F41 gives this surface its character: a large aromatic side chain carried on a loop, where an antibody can reach it. It belongs to a rhodanese from Aerococcus, the target here, and rhodanese domains are best known for handling sulfur. Beside F41 in the chain lie V39, small and greasy, and H40, which is polar. R27 brings positive charge to the same region, D51, D52 and D54 bring negative charge, and G17, G37 and S18 are small residues that leave little side chain to grip. A binder therefore meets greasy, charged and nearly bare patches close together.

Target, rhodanese: MNQVTIEEFYDIVKADGSVNILDVRPRELYEEGHVPGAVHFPLSEIEDHLDDLDKDQVYYVICHDGKGSKKGTEILDKNGFNAINVEKGVPDYPGELEK

The binder is a nanobody, a single antibody domain that reaches its target mainly through three loops, CDR1, CDR2 and CDR3. Residues are numbered sequentially along each chain.

Starting nanobody, the first template: QVQLQESGGGLVQAGGSLRLSCAASEHYDSIDFMGWFRQAPGKEREFVAAIQVRGGFTYYADSVKGRFTISRDNAKRTQYLQMSSLKPEDTAVYYCAASTRGTIPRRPEDYDYWGQGTQVTVSS

Here is the predicted structure of the unmutated complex.
């Protein structure tokens, strides 16, 4: 399983504003603040929406504390997608969040 | 209120190309995705493509993958649908739509604002 630290992730987002970010938290937490450009892709619904993703793209998976995103990354890996777990989560993100 | 205005529709021969445009109003800050739908006579409105306003995420219906490309010009608040290799089955009224949700919006009910539609007719 590929993963990055939250600090490495921040550097990647700053360098490339077009990275694909999946936020697997509940909608309420997503709406309170999320990484700029993150798409809400709740953990409980991932397998129902795999057709929304492209196997040729890389997806960074983030949650609140790193546990949900690890599970989400494992699901995506198992289904042949290129996923990268972000260690820790949105509360530890050093940059500004959007709503 | 977001106001959406489509343009670029018309009559084209099979195998031809068209480019649709959709301009959005100044209330752009709450929009997360812009999309295109189409509706042929007697059929339900169906999803064609969507693009994330912030970020690079794009999504296409299977029936148009490889033939249609969605893009946008943030400075003009305009997205485009480049349609190539057109078929008579692509004949429909094409609608621009906007969603204020962060989840990838695939169904018509996931979209909050709609344009008036532009007719695309593909002759055989």
């Amino acid at each position: 399983m590929n993963q990055v630290t939250i600090e490495e992730f921040y550097d990647i987002v700053k360098a490339d504003g077009s990275v694909n970010i999946l936020d697997v938290r509940p909608r309420e937490l997503y709406e309170e603040g999320h990484v700029p450009g993150a798409v809400h892709f709740p953990l409980s619904e991932i397998e129902d929406h795999l057709d929304d993703l492209d196997k040729d793209q890389v997806y960074y998976v983030i949650c609140h504390d790193g546990k949900g995103s690890k599970k989400g990354t494992e699901i995506l890996d198992k289904n042949g997608f290129n996923a990268i777990n972000v260690e820790k989560g949105v509360p530890d993100y050093p940059g500004e969040l959007e709503k | 209120q977001v106001q959406l205005q489509e343009s670029g529709g018309g009559l084209v021969q099979a195998g031809g190309s068209l480019r649709l445009s959709c301009a959005a109003s100044e209330h752009y800050d709450s929009i997360d995705f812009m999309g295109w739908f189409r509706q042929a006579p007697g059929k339900e409105r169906e999803f064609v493509a969507a693009i994330q306003v912030r970020g690079g995420f794009t999504y296409y219906a299977d029936s148009v993958k490889g033939r249609f490309t969605i893009s946008r010009d943030n400075a003009k608040r305009t997205q485009y649908l480049q349609m190539s290799s057109l078929k008579p089955e692509d004949t429909a009224v094409y609608y621009c739509a906007a969603s204020t949700r962060g989840t990838i919006p695939r169904r018509p009910e996931d979209y909050d604002y709609w344009g008036q539609g532009t007719q695309v007719t593909v002759s055989s």

Structures and outcomes alike are computed, not measured: each effect described below rests on how a structure prediction model scores the interface. Each variant is compared with the template, the best design so far, and replaces it only if it does better. For the starting template, the model offers no placement on the target that can be trusted.

## Variant 1: T103S/D110E

Both mutations sit in the nanobody's CDR3 and both are conservative. T103S trims a methyl group but keeps the hydroxyl, while D110E lengthens an acidic side chain and keeps its charge. The predicted effect is neutral, so the template stays as it is. Neither position has a reliable contact before or after the change, so the structures cannot explain the result. All that can be said is that the pair makes no visible difference in this background.

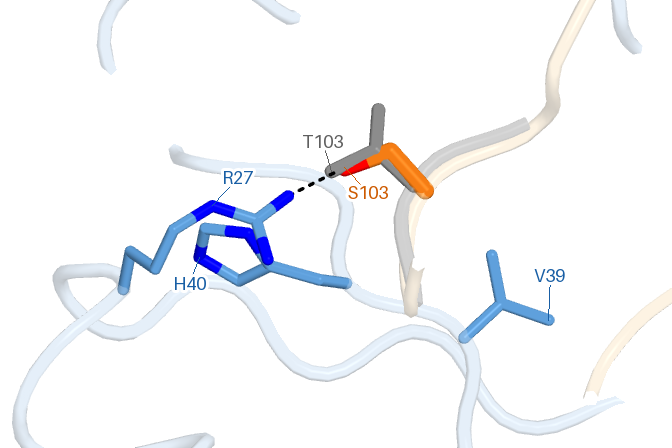
T103S on the nanobody, with the old side chain in gray, the new one in orange and target residues R27, V39 and H40 in blue. In every panel, a dashed line is a polar contact in that particular model; the text follows the consensus of the predictions, so the two can differ.

## Variant 2: R101Y

R101Y, also in CDR3, exchanges a long, positively charged side chain for a bulky aromatic one. The predicted effect is negative, and the template is kept. The model still finds no dependable pose, with arginine or with tyrosine, so there is no lost contact to point to. The cause remains open.

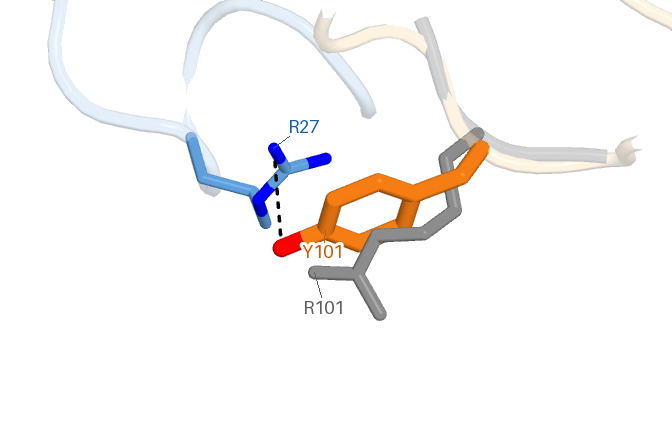
R101Y on the nanobody, drawn with target residue R27.

## Variant 3: V53L/T103S

Here T103S returns, now paired with V53L, which adds a little greasy bulk in CDR2. The modelled interface improves, and this variant becomes the new template. It also has contacts that can be read. S103 hydrogen-bonds to the target's R27 and, through its side chain, to the backbone of H40. L53 makes no lasting contact with the target. The small hydroxyl of serine probably suits this polar spot, but credit cannot be assigned: T103S came without a gain when paired with D110E, and V53L has not been tested alone.

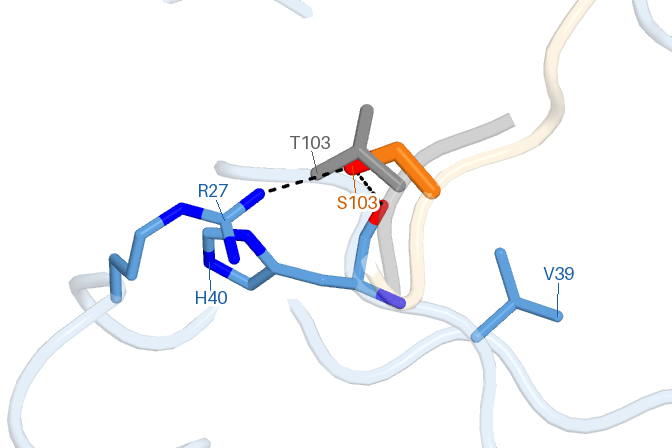
T103S on the nanobody, drawn with target residues R27, V39 and H40.

## Variant 4: G55S/F57L

Both mutations fall in CDR2. G55S puts a small polar side chain where there was none, and F57L replaces an aromatic ring with a smaller greasy group. The modelled interface deteriorates, and the template stands. In the template, G55 only grazes the target's G17, S18 and G37, while F57 lies against N20, L22, V39 and Y59. Neither replacement has a contact that can be trusted. Lost greasy contact at position 57 may contribute, but the pair does not show which mutation does the harm.

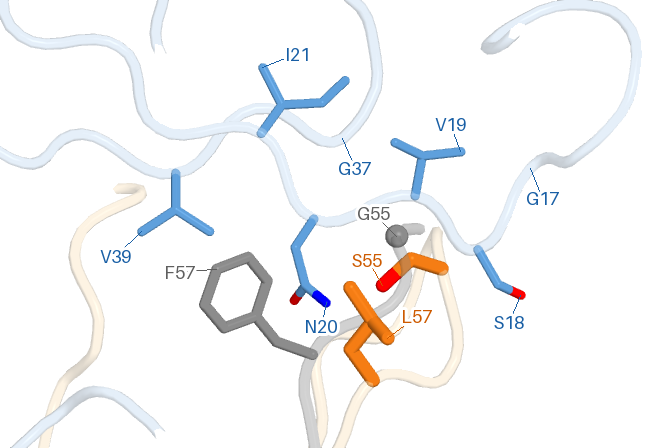
G55S and F57L on the nanobody, drawn with target residues G17, S18, V19, N20, I21, G37 and V39.

## Variant 5: G55S

G55S now stands alone, and the modelled interface deteriorates sharply. The template is unchanged. Since this is the only mutation, the loss belongs to it. G55 touches G17, S18 and G37 lightly, and with serine the pose is no longer reliable. A likely reason is size: even serine's short side chain may be too much where the loop runs so close to the target.

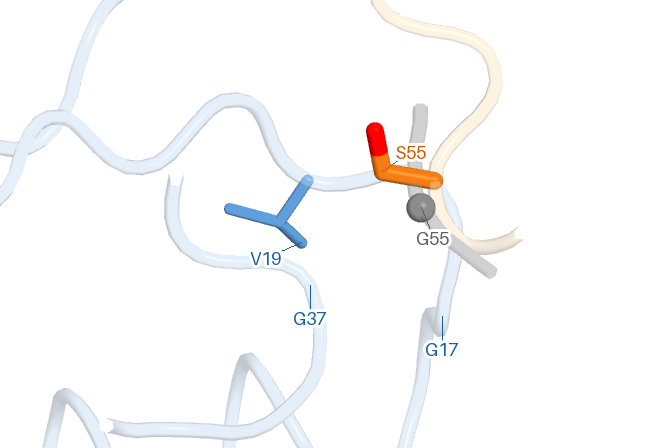
G55S on the nanobody, drawn with target residues G17, V19 and G37.

## Variant 6: I104V

I104V removes a single carbon from a greasy side chain in CDR3. Small as that is, the predicted effect is strongly negative, and I104 stays in the template. There it nestles against the target's V39, F41 and D52, contacts that cannot be confirmed for valine. The shorter side chain probably fills this greasy spot less well.

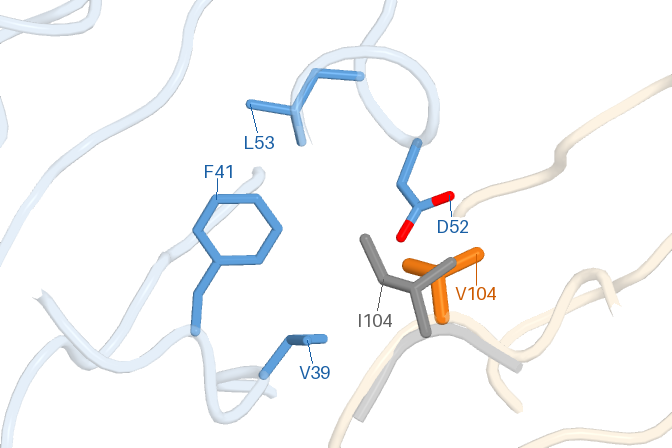
I104V on the nanobody, laid onto the earlier design's pose, with target residues V39, F41, D52 and L53.

## Variant 7: F57K/I104S

This pair puts polar groups at two greasy positions, a charged lysine at 57 in CDR2 and a small serine at 104 in CDR3. The modelled interface deteriorates heavily, and the template holds. F57 had rested on N20, L22, V39 and Y59, and I104 on V39, F41 and D52; no dependable contact remains at either position. Polar side chains are a poor match for greasy neighbors such as L22, V39 and F41, which may explain the loss, though the two mutations cannot be separated.

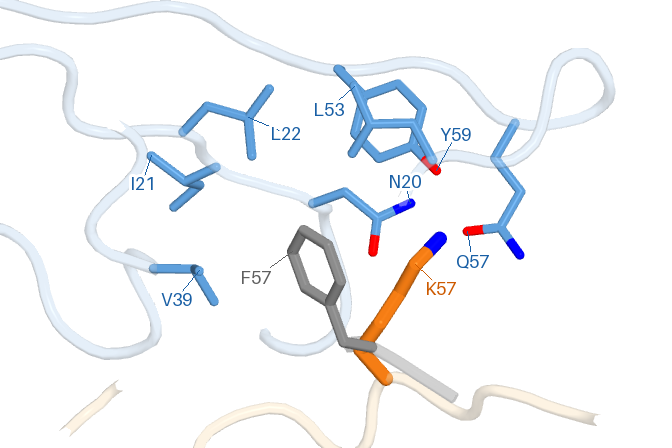
F57K on the nanobody, laid onto the earlier design's pose, with target residues N20, I21, L22, V39, L53, Q57 and Y59.

## Variant 8: G55S/G56N

Two neighboring glycines in CDR2 gain polar side chains, serine at 55 and asparagine at 56. The predicted effect is strongly negative, so both glycines remain. G55 brushes G17, S18 and G37, and G56 brushes G17, S18, V19 and N20. Neither new residue is placed with confidence. G55S alone already brings a large loss, so this result says little about G56N.

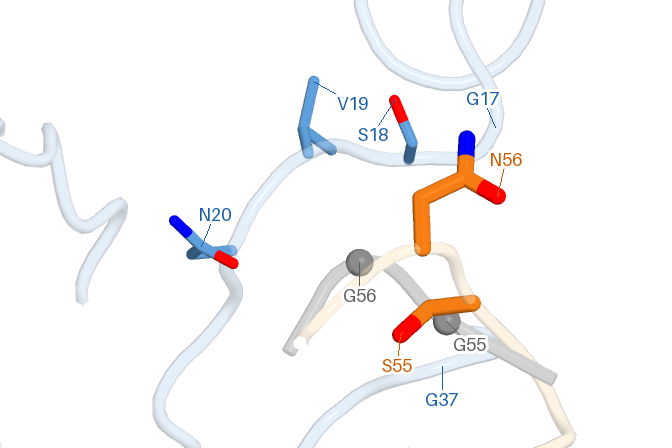
G55S and G56N on the nanobody, laid onto the earlier design's pose, with target residues G17, S18, V19, N20 and G37.

## Variant 9: F57L

F57L is now tested without a partner. The modelled interface deteriorates, and phenylalanine stays in the template. Leucine is greasy too, but it is smaller and has no aromatic ring, and the contacts of F57 with N20, L22, V39 and Y59 are not reliably replaced. The likeliest reading is that, in this template, the ring covers more of the target than leucine can.

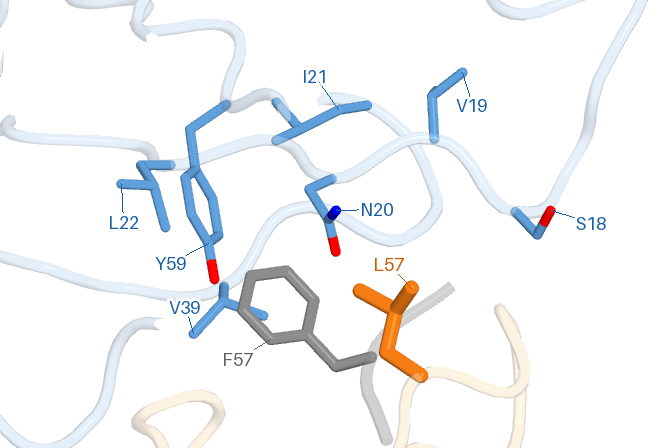
F57L on the nanobody, drawn with target residues S18, V19, N20, I21, L22, V39 and Y59.

## Variant 10: F57R

F57R keeps plenty of length at the same CDR2 position but ends it in a positive charge. The predicted effect is strongly negative, a larger loss than leucine brings, and the template stays put. The contacts with N20, L22, V39 and Y59 are again without a trustworthy successor. Size alone does not seem to be enough here; a charged group probably sits badly beside L22 and V39.

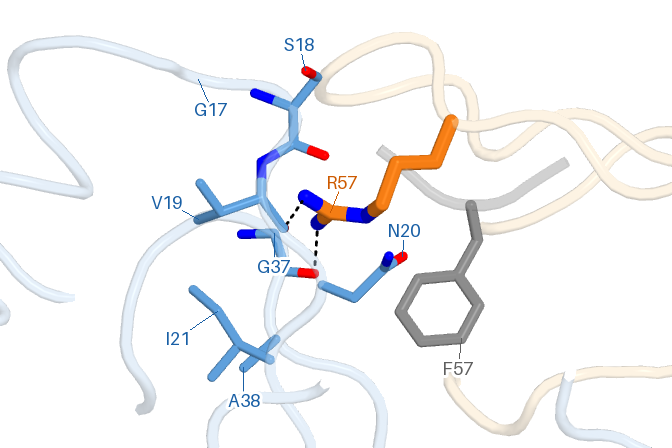
F57R on the nanobody, drawn with target residues G17, S18, V19, N20, I21, G37 and A38.

## Variant 11: F57T/R101Y

F57T places a small, partly polar residue in CDR2, and R101Y brings the bulky tyrosine back to CDR3. The modelled interface deteriorates badly, and neither mutation is kept. F57 loses its greasy contacts. R101 had hydrogen-bonded to the target's R27 through its own backbone, and that bond is no longer seen with confidence. Threonine offers less greasy surface than phenylalanine, which may be part of the loss, but the share of each mutation is unknown.

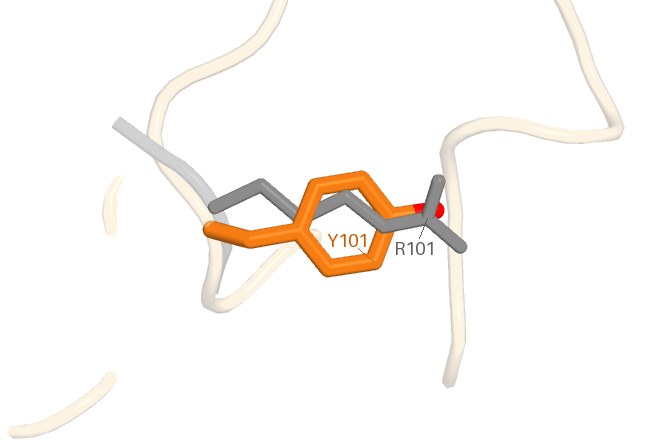
R101Y on the nanobody, laid onto the earlier design's pose, with no target residue close enough to be drawn.

## Variant 12: G56Q

G56Q gives the second CDR2 glycine a long polar side chain. The predicted effect is negative, and G56 is retained. The glycine makes only light contact with G17, S18, V19 and N20, and glutamine finds no reliable place among them. Its length may be hard to accommodate so close to the target.

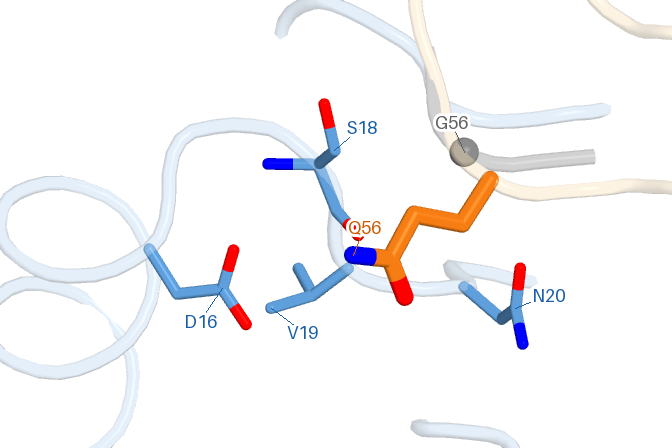
G56Q on the nanobody, drawn with target residues D16, S18, V19 and N20.

## Variant 13: Y59L

Y59L, near the end of CDR2, swaps a large aromatic side chain carrying a hydroxyl for a compact greasy one. The modelled interface improves, and leucine enters the template. Y59 had only skimmed the target's D52, whereas L59 rests firmly against it. As a single mutation, this one owns its gain. The smaller side chain possibly fits more closely here; an acidic neighbor alone would not have suggested leucine.

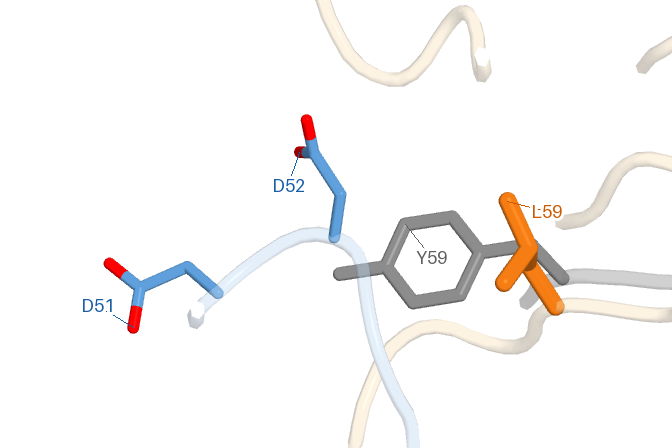
Y59L on the nanobody, drawn with target residues D51 and D52.

## Variant 14: G55S/F57L

A pair tried earlier is repeated in the updated template. The predicted effect is strongly negative, and both original residues stay. G55 still grazes G17, S18 and G37. F57 now forms a hydrogen bond from its backbone to N20 and lies against N20, L53 and Y59. None of this is dependably kept in the variant. Crowding at 55 is a plausible cause, but the pair alone cannot prove it.

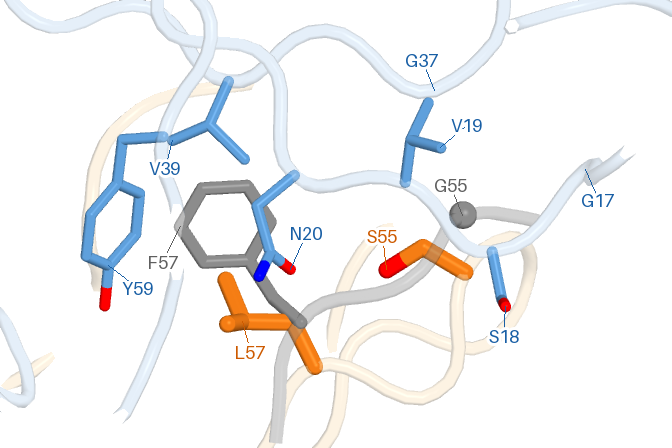
G55S and F57L on the nanobody, drawn with target residues G17, S18, V19, N20, G37, V39 and Y59.

## Variant 15: G55S

G55S is tested alone in the same updated template. The modelled interface again deteriorates by a wide margin, and G55 remains. Its light contacts with G17, S18 and G37 give way to an uncertain placement, just as they did before Y59L. Serine's added bulk is still the simplest explanation.

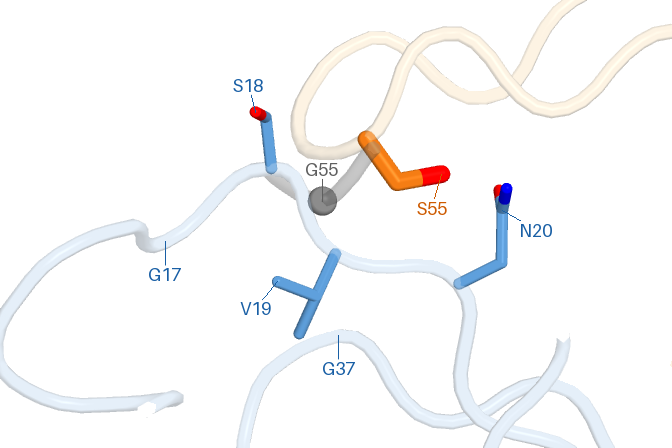
G55S on the nanobody, drawn with target residues G17, S18, V19, N20 and G37.

## Variant 16: G56N/F57L

Two CDR2 neighbors change together, with asparagine at 56 and leucine at 57. The modelled interface improves, and the pair joins the template. Where G56 only brushed the target, the side chain of N56 hydrogen-bonds to the backbone of S18, its own backbone bonds to N20, and it lies snugly on S18. L57 keeps contact with L53 and Y59 but gives up the touch on N20 and the backbone bond that F57 made there. Elsewhere, the nanobody's R54 settles against G37, while R106 loses a hydrogen bond to the backbone of D51. Asparagine's short polar side chain probably suits S18, but G56N was never tried alone, so the gain belongs to the pair.

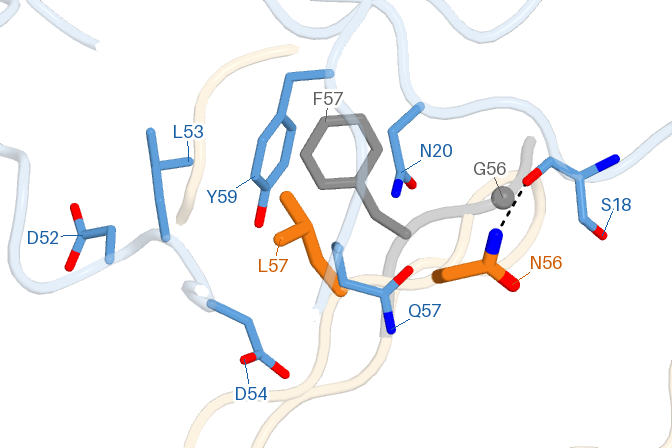
G56N and F57L on the nanobody, drawn with target residues S18, N20, D52, L53, D54, Q57 and Y59.

## Variant 17: Q52L/R101S

Q52L makes a polar CDR2 position greasy, and R101S shortens a charged CDR3 side chain to a small hydroxyl. The predicted effect is positive, and the variant becomes the template. Q52 had barely met N20, G37 and V39; L52 lies squarely on V39, a natural match of greasy with greasy. S101 keeps the backbone hydrogen bond to R27 that R101 made, so that bond does not need the arginine side chain. The contacts favor Q52L as the source of the gain, but the two mutations were not separated.

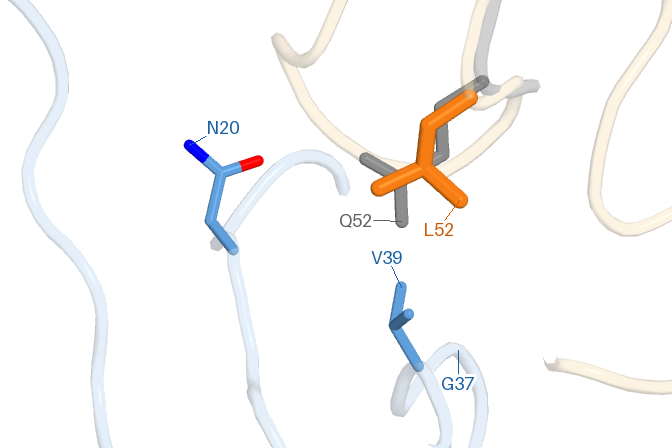
Q52L on the nanobody, drawn with target residues N20, G37 and V39.

This last template is the best design overall, with a large predicted gain over the start and a pose the model now holds with confidence.

Final nanobody: QVQLQESGGGLVQAGGSLRLSCAASEHYDSIDFMGWFRQAPGKEREFVAAILLRGNLTLYADSVKGRFTISRDNAKRTQYLQMSSLKPEDTAVYYCAASTSGSIPRRPEDYDYWGQGTQVTVSS

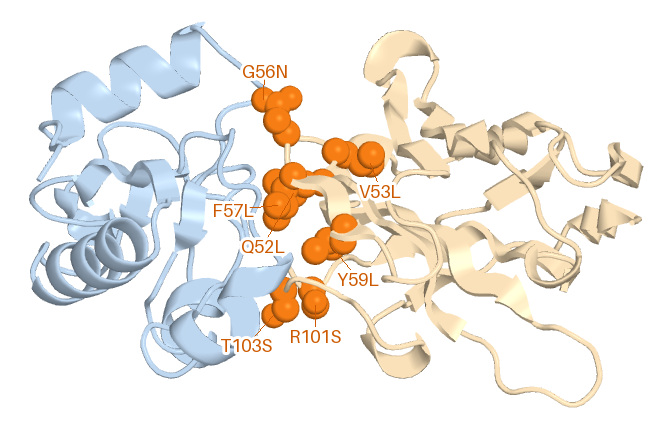
The whole final complex, with the target in pale blue, the nanobody in pale orange and the side chains that differ from the start as orange spheres.

## What this target wants from a binder

The predictions favor a greasy center. Around V39, F41 and D52, I104 is the clearest requirement, since even valine brings a large loss. F33 and L52 also lie on V39, and L59 covers D52. Position 57 wants a greasy residue: every variant with lysine, arginine or threonine there does much worse. The choice between phenylalanine and leucine depends on context, because leucine loses when it is the only change but belongs to an improved pair with N56.

Near G17, S18 and G37, the predictions favor restraint. G55 is best left as glycine, since serine fails in every variant that carries it. At 56, glutamine does worse than glycine, while asparagine succeeds alongside L57 and reaches S18 and N20.

Around R27 and H40, small CDR3 residues look best. S103 bonds to R27, the backbone of G102 pairs with that of H40, and S101 bonds to R27 through its backbone. Tyrosine at 101 does worse in both variants that include it, though one of them also changes F57.

Charge helps where it meets its opposite: in the final model, R106 forms a salt bridge with D52, and R54 forms one with E98. The nanobody's D32, however, sits near E98 with the same negative charge. A neutral or positive residue there is a reasonable next idea, but it is untested.